# Shaping a nanobody against ThiS

The target is the bacterial sulfur carrier protein ThiS.

Target sequence: MIKTIINGKEAEIQKNSTLAEVIALYKLNPERVVAEVNGNVLTRDKYSDTLINNGDRVELINFVGGG

Starting nanobody, numbered sequentially along the chain: QVQLQESGGGLVQPGGSLTLSCAASGYGVIPHLAGWFRQAPGKENEGVAAIEIADGAATYADSVKGRFTISRDNAKDTVYLRMNSLKPEDTAIYYCASVFYDLITRQYRLYWGQGTQVTVSS

Co-folded model of the target and the binder:
Amino acid sequence: MIKTIINGKEAEIQKNSTLAEVIALYKLNPERVVAEVNGNVLTRDKYSDTLINNGDRVELINFVGGG
Amino acid sequence: QVQLQESGGGLVQPGGSLTLSCAASGYGVIPHLAGWFRQAPGKENEGVAAIEIADGAATYADSVKGRFTISRDNAKDTVYLRMNSLKPEDTAIYYCASVFYDLITRQYRLYWGQGTQVTVSS
């Protein structure tokens, strides 16, 4: 398990988790979310290739709610 | 960098219409995605509409479908939210948010406006 900050809250996630897996953990639609890792927005094509490290700050912004 | 300025908010009667504008200024950036969020008193921030700049694909929250239209004027670097058939529950501060690709740093960045108030009341 590693410690990270997701949407301003401490979270523990499995080591070697991808951004795609974190988005799924939060039950968000990857086609409707904007993801930032340490201030850098990542496009959807990067979600499966981006590992989340200990101490990373992740912001998941749901651009269209209810959809 | 990029600055976003909302305008067009105000007081309107139920059933009325308003158009919000979000003007972007900045150099060396390419717009990628734009959207509108709203925050009503005591509620969480809610994304209401988004538009992908490359193909113009627009997406809407269920609560505003058929009443709101998001669009972009490429020549003015301005995103619009046309709001028709307004209801008291649409009362909120409306924020624009946009993702731009920075040509120098080769990174995508998210920017927020400062908000414009929309009040729907008789």

Every structure and binding outcome here is a computational prediction, and none comes from an assay.

## The nanobody's three loops

Do threonine in place of Val29, tyrosine in place of Leu33, threonine in place of Ala58 and isoleucine in place of Gln107 push the starting nanobody's affinity up or down?

Prediction: Down, sharply. No reliable pose emerges. Originally, Leu33 rests on the target's Phe63 and Gln107 hydrogen-bonds to the target's Asn40, while the other two make no steady contact. Isoleucine cannot form that side-chain bond, but no single substitution can be blamed.

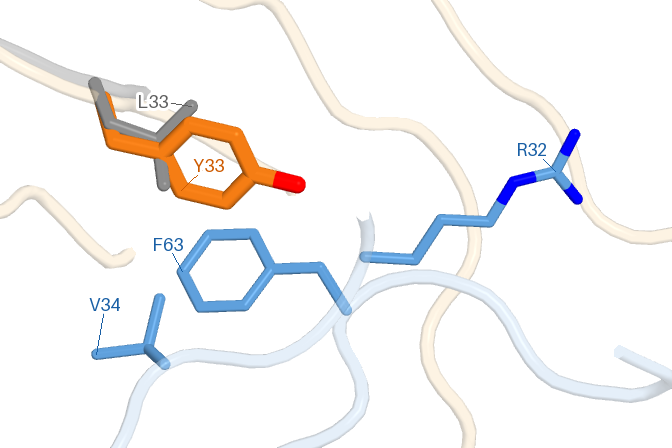
Tyrosine in place of Leu33 near the target's Arg32, Val34 and Phe63, with the old side chain gray, the new one orange and target residues blue. Each close-up shows one of several predicted models, with close polar atoms joined by dashes; the text goes by what most predictions agree on, which may be fewer bonds.

Gain, loss or no change from arginine in place of Leu33, phenylalanine in place of Ile53, alanine in place of Val99 and arginine in place of Tyr108?

Prediction: A large loss, with no dependable pose. In the starting design, Val99 lies against the target's Val34, and Tyr108 against its Val41 and Thr43. Shrinking the first and putting charges at 33 and 108 probably weakens this largely nonpolar packing.

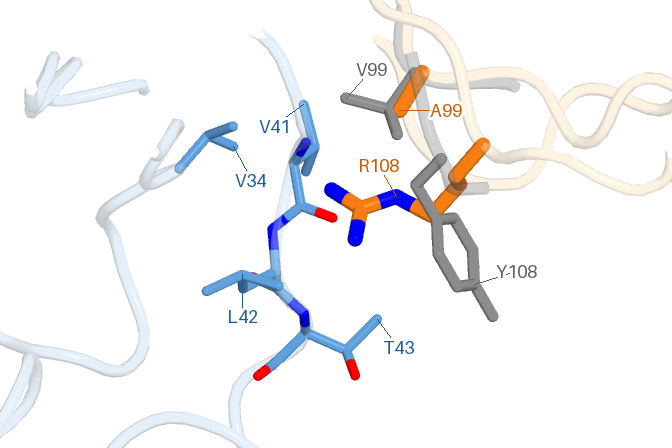
Arginine in place of Tyr108 and alanine in place of Val99, overlaid on the earlier pose near the target's Val34, Val41 and Thr43.

Does a design with valine in place of Leu33, glutamine in place of Thr59, proline in place of Arg109 and glutamate in place of Leu110 hold the target more tightly?

Prediction: Seemingly not; its grip loosens greatly and its placement is uncertain. Proline cannot reproduce Arg109's hydrogen bonds to the target's Gly39 backbone and Asn40. Leu110 sits on the target's Glu36, Ile61 and Phe63, where glutamate would plausibly meet both a like charge and a greasy surface.

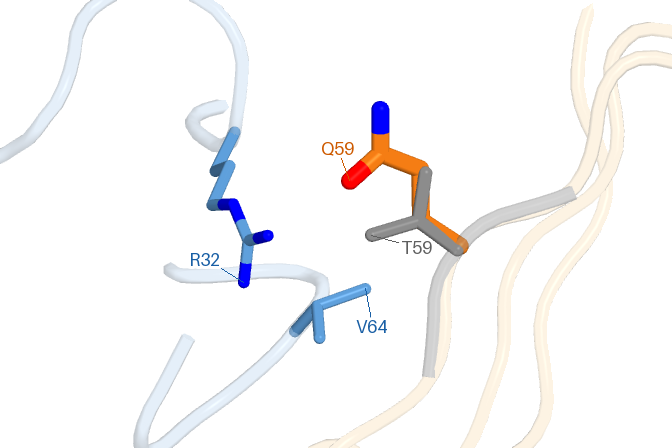
Glutamine in place of Thr59, overlaid on the earlier pose near the target's Arg32 and Val64.

## Around the target's Arg32 and Phe63

Does aspartate in place of Thr59 give the target a stronger partner than the starting design?

Prediction: Yes, a stronger partner. Threonine at this CDR2 position packs against the target's Val64. Aspartate keeps that contact and adds a salt bridge to the target's Arg32, the likely source of the gain. This becomes the best design so far.

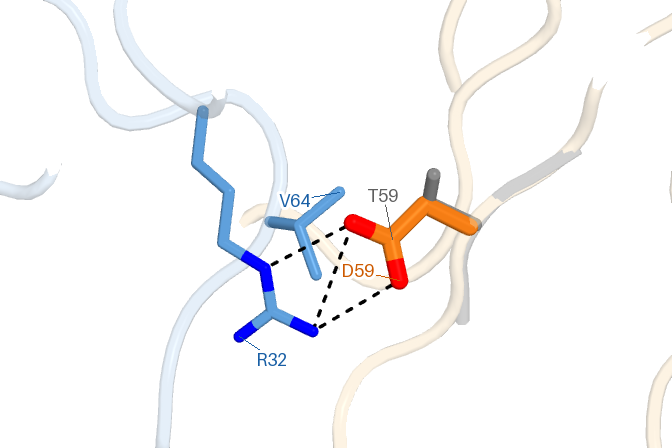
Aspartate in place of Thr59, with the target's Arg32 and Val64.

How does binding shift, if at all, with aspartate in place of His32 and tyrosine in place of Leu33?

Prediction: It shifts upward, and both CDR1 substitutions carry forward. The larger tyrosine reaches the target's Val34 as well as Phe63. Asp32 gives up histidine's faint touch on the target's Thr43, and Gln107 loses its hydrogen bond. Broader packing is a plausible explanation, though the pair is not separated. Evidently Tyr33, also present in the first design, can be accommodated.

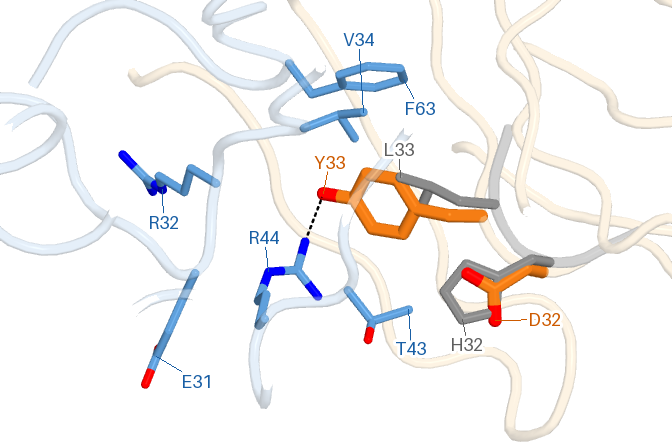
Tyrosine in place of Leu33 and aspartate in place of His32, near the target's Val34, Thr43 and Phe63.

Do phenylalanine in place of Tyr33 and aspartate in place of Tyr108 improve on the best design so far?

Prediction: No, binding declines steeply, and no clear pose remains. Phenylalanine keeps the ring and drops only a hydroxyl. Aspartate is the more drastic change, removing the ring that covers the target's Val41 and Thr43, so it is the likelier cause.

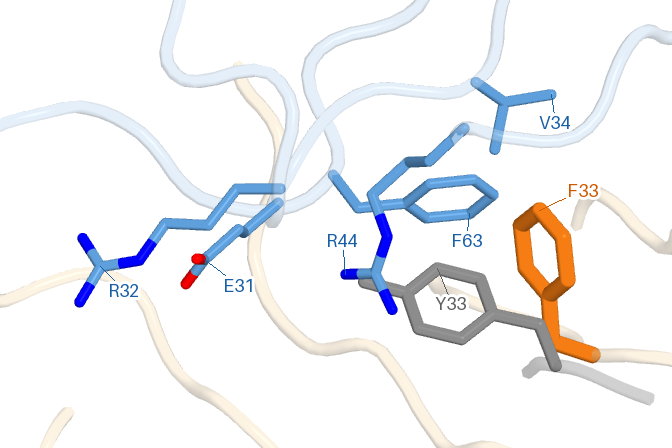
Phenylalanine in place of Tyr33, near the target's Val34, Arg44 and Phe63.

Is affinity pushed up or down by arginine in place of Gly35, threonine in place of both Glu52 and Asp59, and aspartate in place of Leu110?

Prediction: Far down, without a trustworthy pose. The threonines cannot keep the salt bridges from Glu52 to the target's Arg44 and from Asp59 to its Arg32. The other substitutions bring charges next to the target's Phe63, which probably compounds the damage.

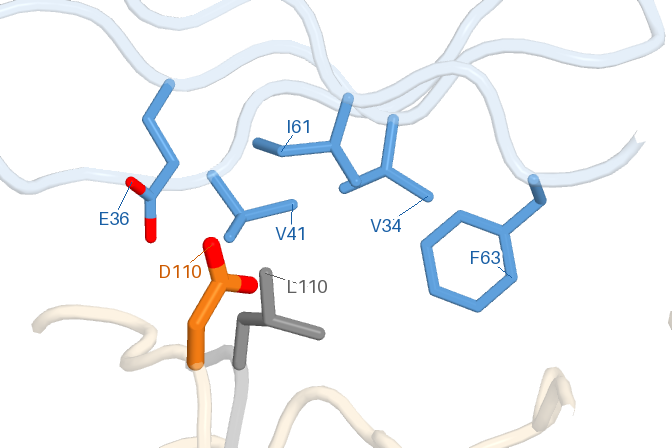
Aspartate in place of Leu110, overlaid on the earlier pose near the target's Glu36, Ile61 and Phe63.

Gain, loss or no change from threonine in place of Val29, arginine in place of Ala54, serine in place of Ala57 and threonine in place of Asp59?

Prediction: A large loss, with no settled pose. Only Asp59 has steady target contacts beforehand. Losing its salt bridge may hurt, but the starting design docks with Thr59, so the contacts do not fully explain this result.

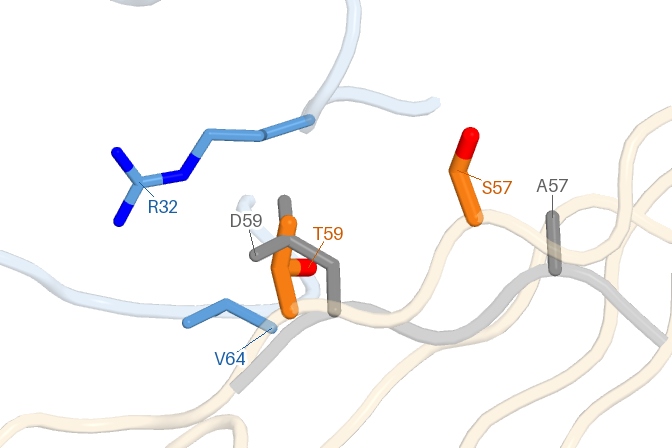
Threonine in place of Asp59 and serine in place of Ala57, near the target's Arg32 and Val64.

Does the nanobody hold on more tightly with histidine in place of Tyr33 and serine in place of Leu110?

Prediction: Seemingly not; its grip is much looser and its position unresolved. Tyr33 and Leu110 both press on the target's Phe63, and Leu110 also covers its Ile61. Smaller, more polar replacements probably leave this hydrophobic patch poorly covered.

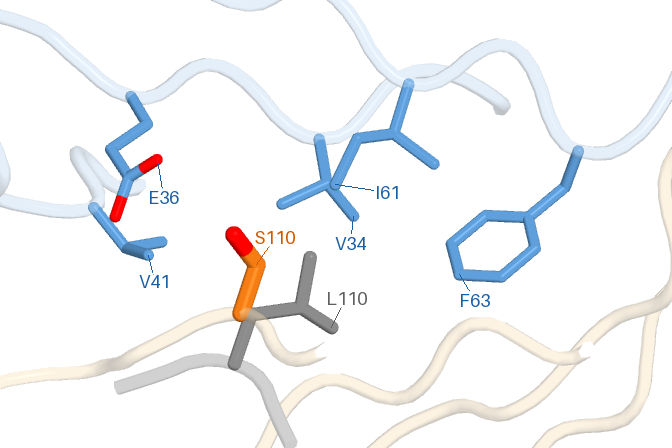
Serine in place of Leu110, near the target's Glu36, Ile61 and Phe63.

Does the target get a stronger partner from aspartate in place of Gly35, leucine in place of both Ala50 and Glu52, and arginine in place of Gln107?

Prediction: No, a far weaker one that finds no convincing pose. Gly35 and Ala50 lie beside the target's Phe63, so larger side chains may crowd its ring. Leu52 also forfeits the salt bridge to the target's Arg44.

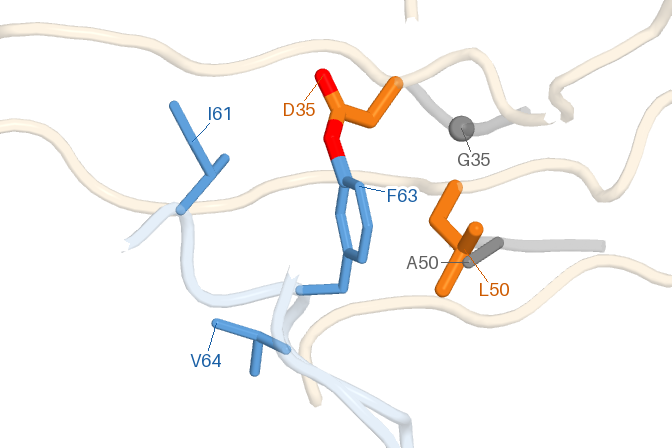
Leucine in place of Ala50 and aspartate in place of Gly35, near the target's Ile61, Phe63 and Val64.

## CDR1, CDR3 and the target's Asn40 loop

Which way does binding shift, if at all, with arginine in place of Pro31, serine in place of both Ala34 and Ala57, and lysine in place of Arg109?

Prediction: It shifts upward, and all four are kept. In the preceding best design, Arg109 only grazes the target's Gly39 and Val41. Lysine restores hydrogen bonds to the Gly39 backbone and Asn40, perhaps because its shorter side chain fits this loop better. Ser34 brushes the target's Phe63 as alanine does, and positions 31 and 57 still make no steady contact. Lysine is the natural suspect, but it is not tested alone.

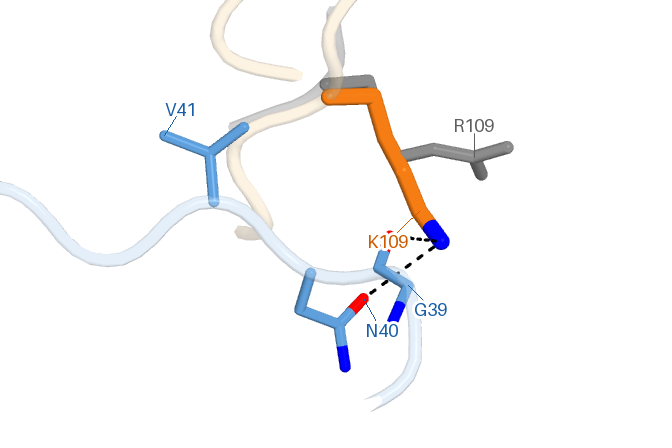
Lysine in place of Arg109, with the target's Gly39, Asn40 and Val41.

Compared with the best design so far, is binding improved by arginine in place of Tyr33 and serine in place of Gly35?

Prediction: No, binding declines. Arg33 hydrogen-bonds to the backbone of the target's Val33, and Ser35 to that of its Phe63, and both pack on Phe63. However, Arg33 loses the target's Val34 and approaches its positive Arg44, while the nanobody's Trp112 comes off the target's Ile61. Repulsion and lost packing seem to outweigh the new bonds.

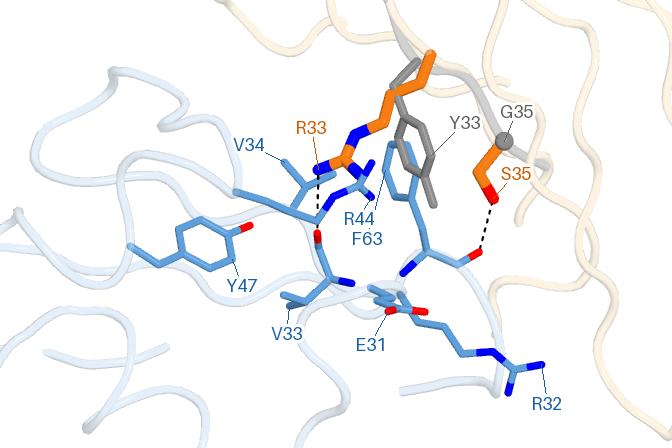
Arginine in place of Tyr33 and serine in place of Gly35, near the target's Val33, Val34, Arg44 and Phe63.

Do tyrosine in place of Gln107 and leucine in place of Lys109 move affinity up or down?

Prediction: Down. Tyr107 settles against the target's Asn40, which glutamine only skims. Leucine has no side-chain donor and loses both of lysine's hydrogen bonds. This polar loop appears to value those bonds above added packing.

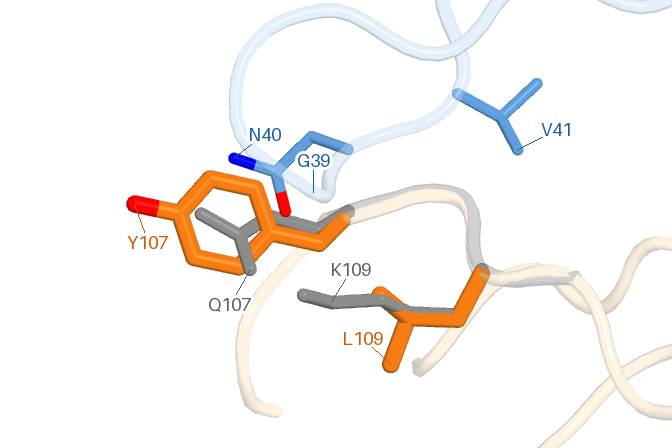
Leucine in place of Lys109 and tyrosine in place of Gln107, with the target's Gly39, Asn40 and Val41.

Gain, loss or no change from leucine in place of Tyr33, glycine in place of both Val99 and Lys109, and histidine in place of Tyr108?

Prediction: A large loss, leaving no reliable pose. The glycines remove Val99's packing on the target's Val34 and Val41 and the side chain that bonds to its Asn40 loop. They may also make CDR3 floppier, unsettling the backbone hydrogen bond between position 108 and the target's Val41.

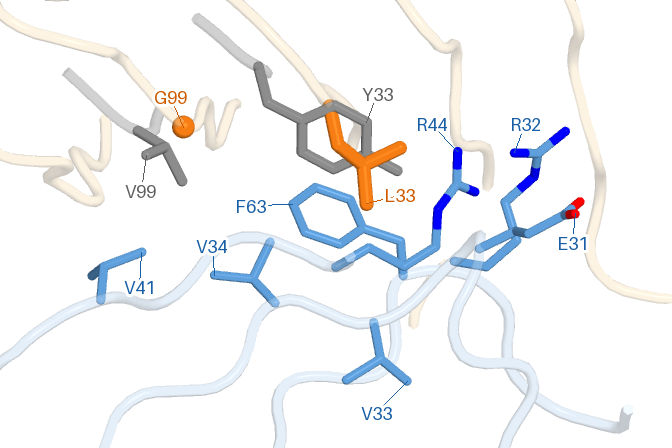
Leucine in place of Tyr33 and glycine in place of Val99, near the target's Val34, Val41 and Phe63.

## The face around the target's Val34, Ile61 and Phe63

Is the hold tighter with isoleucine in place of Tyr33, aspartate in place of Glu52, valine in place of Ala97 and lysine in place of Leu110?

Prediction: Seemingly not; it loosens greatly and the pose is in doubt. Lys110 might pair with the target's Glu36, but it puts a charge by Ile61 and Phe63. Valine may crowd that phenylalanine where Ala97 fits, and the shorter Asp52 may not reach the target's Arg44.

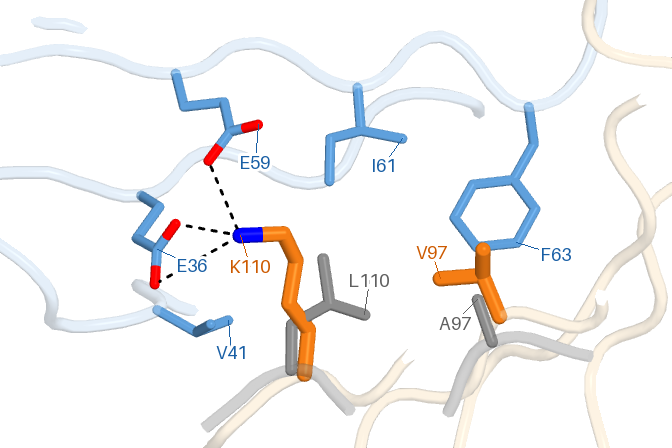
Lysine in place of Leu110 and valine in place of Ala97, near the target's Glu36, Ile61 and Phe63.

Do leucine in place of Tyr33, alanine in place of Ser34, threonine in place of Asp59 and arginine in place of Lys109 make a stronger partner than the best design so far?

Prediction: No, a far weaker one, although it still docks. All four restore starting residues. Leu33 keeps the target's Phe63 but loses its Val34, Thr59 meets its Arg32 with a hydrogen bond and packing but no salt bridge, and Arg109 merely grazes its Val41. Leu110 also leaves the target's Glu36. These losses probably add up, outweighing any relief from the nanobody's Lys65 no longer lying near the like-charged Arg32.

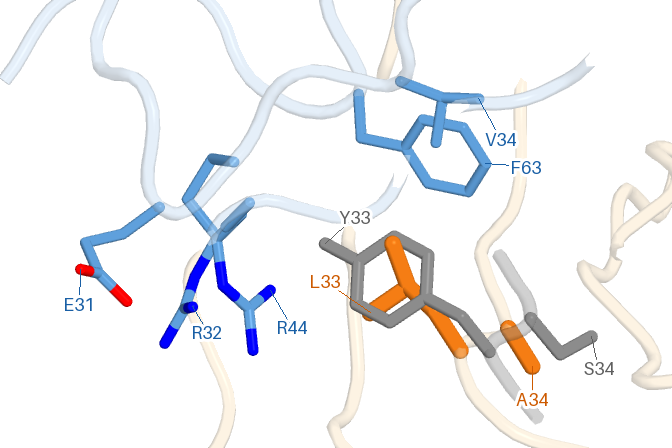
Leucine in place of Tyr33 and alanine in place of Ser34, near the target's Val34 and Phe63.

How does binding shift, if at all, with leucine in place of Gly35?

Prediction: It shifts far downward, and this substitution alone abolishes any clear pose. Glycine only just meets the target's Phe63, which suggests that it leaves room the ring needs. Serine here still permits docking, whereas the designs with arginine, aspartate or leucine do not.

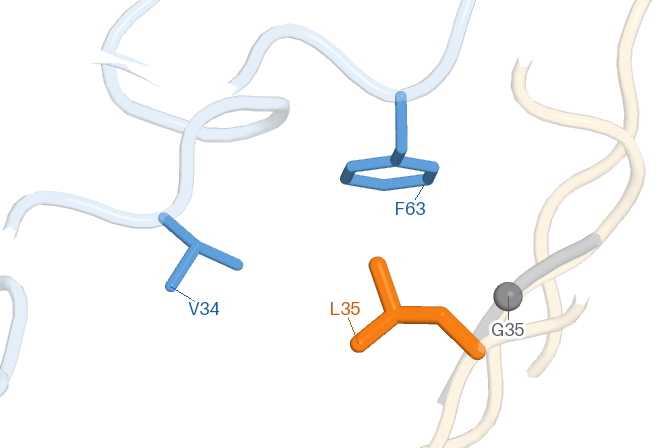
Leucine in place of Gly35, near the target's Val34 and Phe63.

## What ThiS wants from a binder

The best design overall carries Arg31, Asp32, Tyr33, Ser34, Ser57, Asp59 and Lys109. It is predicted to bind far better than the starting nanobody, with a confidently modelled interface.

Final sequence: QVQLQESGGGLVQPGGSLTLSCAASGYGVIRDYSGWFRQAPGKENEGVAAIEIADGSADYADSVKGRFTISRDNAKDTVYLRMNSLKPEDTAIYYCASVFYDLITRQYKLYWGQGTQVTVSS

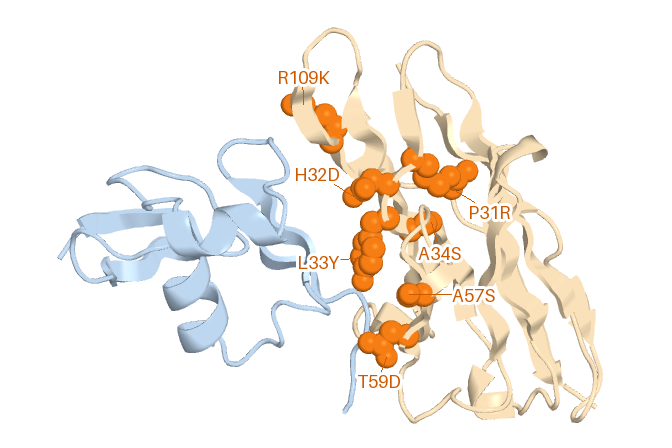
The final complex, with the target pale blue, the nanobody pale orange and side chains that differ from the start as orange spheres.

The predictions favor close nonpolar packing on the target's Phe63, Ile61 and Val34. The nanobody supplies it through Tyr33, Val99, Leu110 and the framework's Phe37 and Trp112, with small residues at 35, 50 and 97 apparently making room.

Around that patch, they favor acidic side chains at nanobody positions 52 and 59, facing the target's Arg44 and Arg32, and lysine at 109 for its Gly39 and Asn40. The nanobody's Tyr108 covers the target's Val41 and Thr43, while backbone hydrogen bonds link Tyr108 to Val41 and the nanobody's Gly47 to the target's Gly65.

They disfavor bulk at nanobody position 35, positive charge at 33, polar or charged replacements for Tyr108 and Leu110, and losing the hydrogen bonds at 109. Only Asp59 and Leu35 are tested alone, so the other preferences are inferred from grouped substitutions.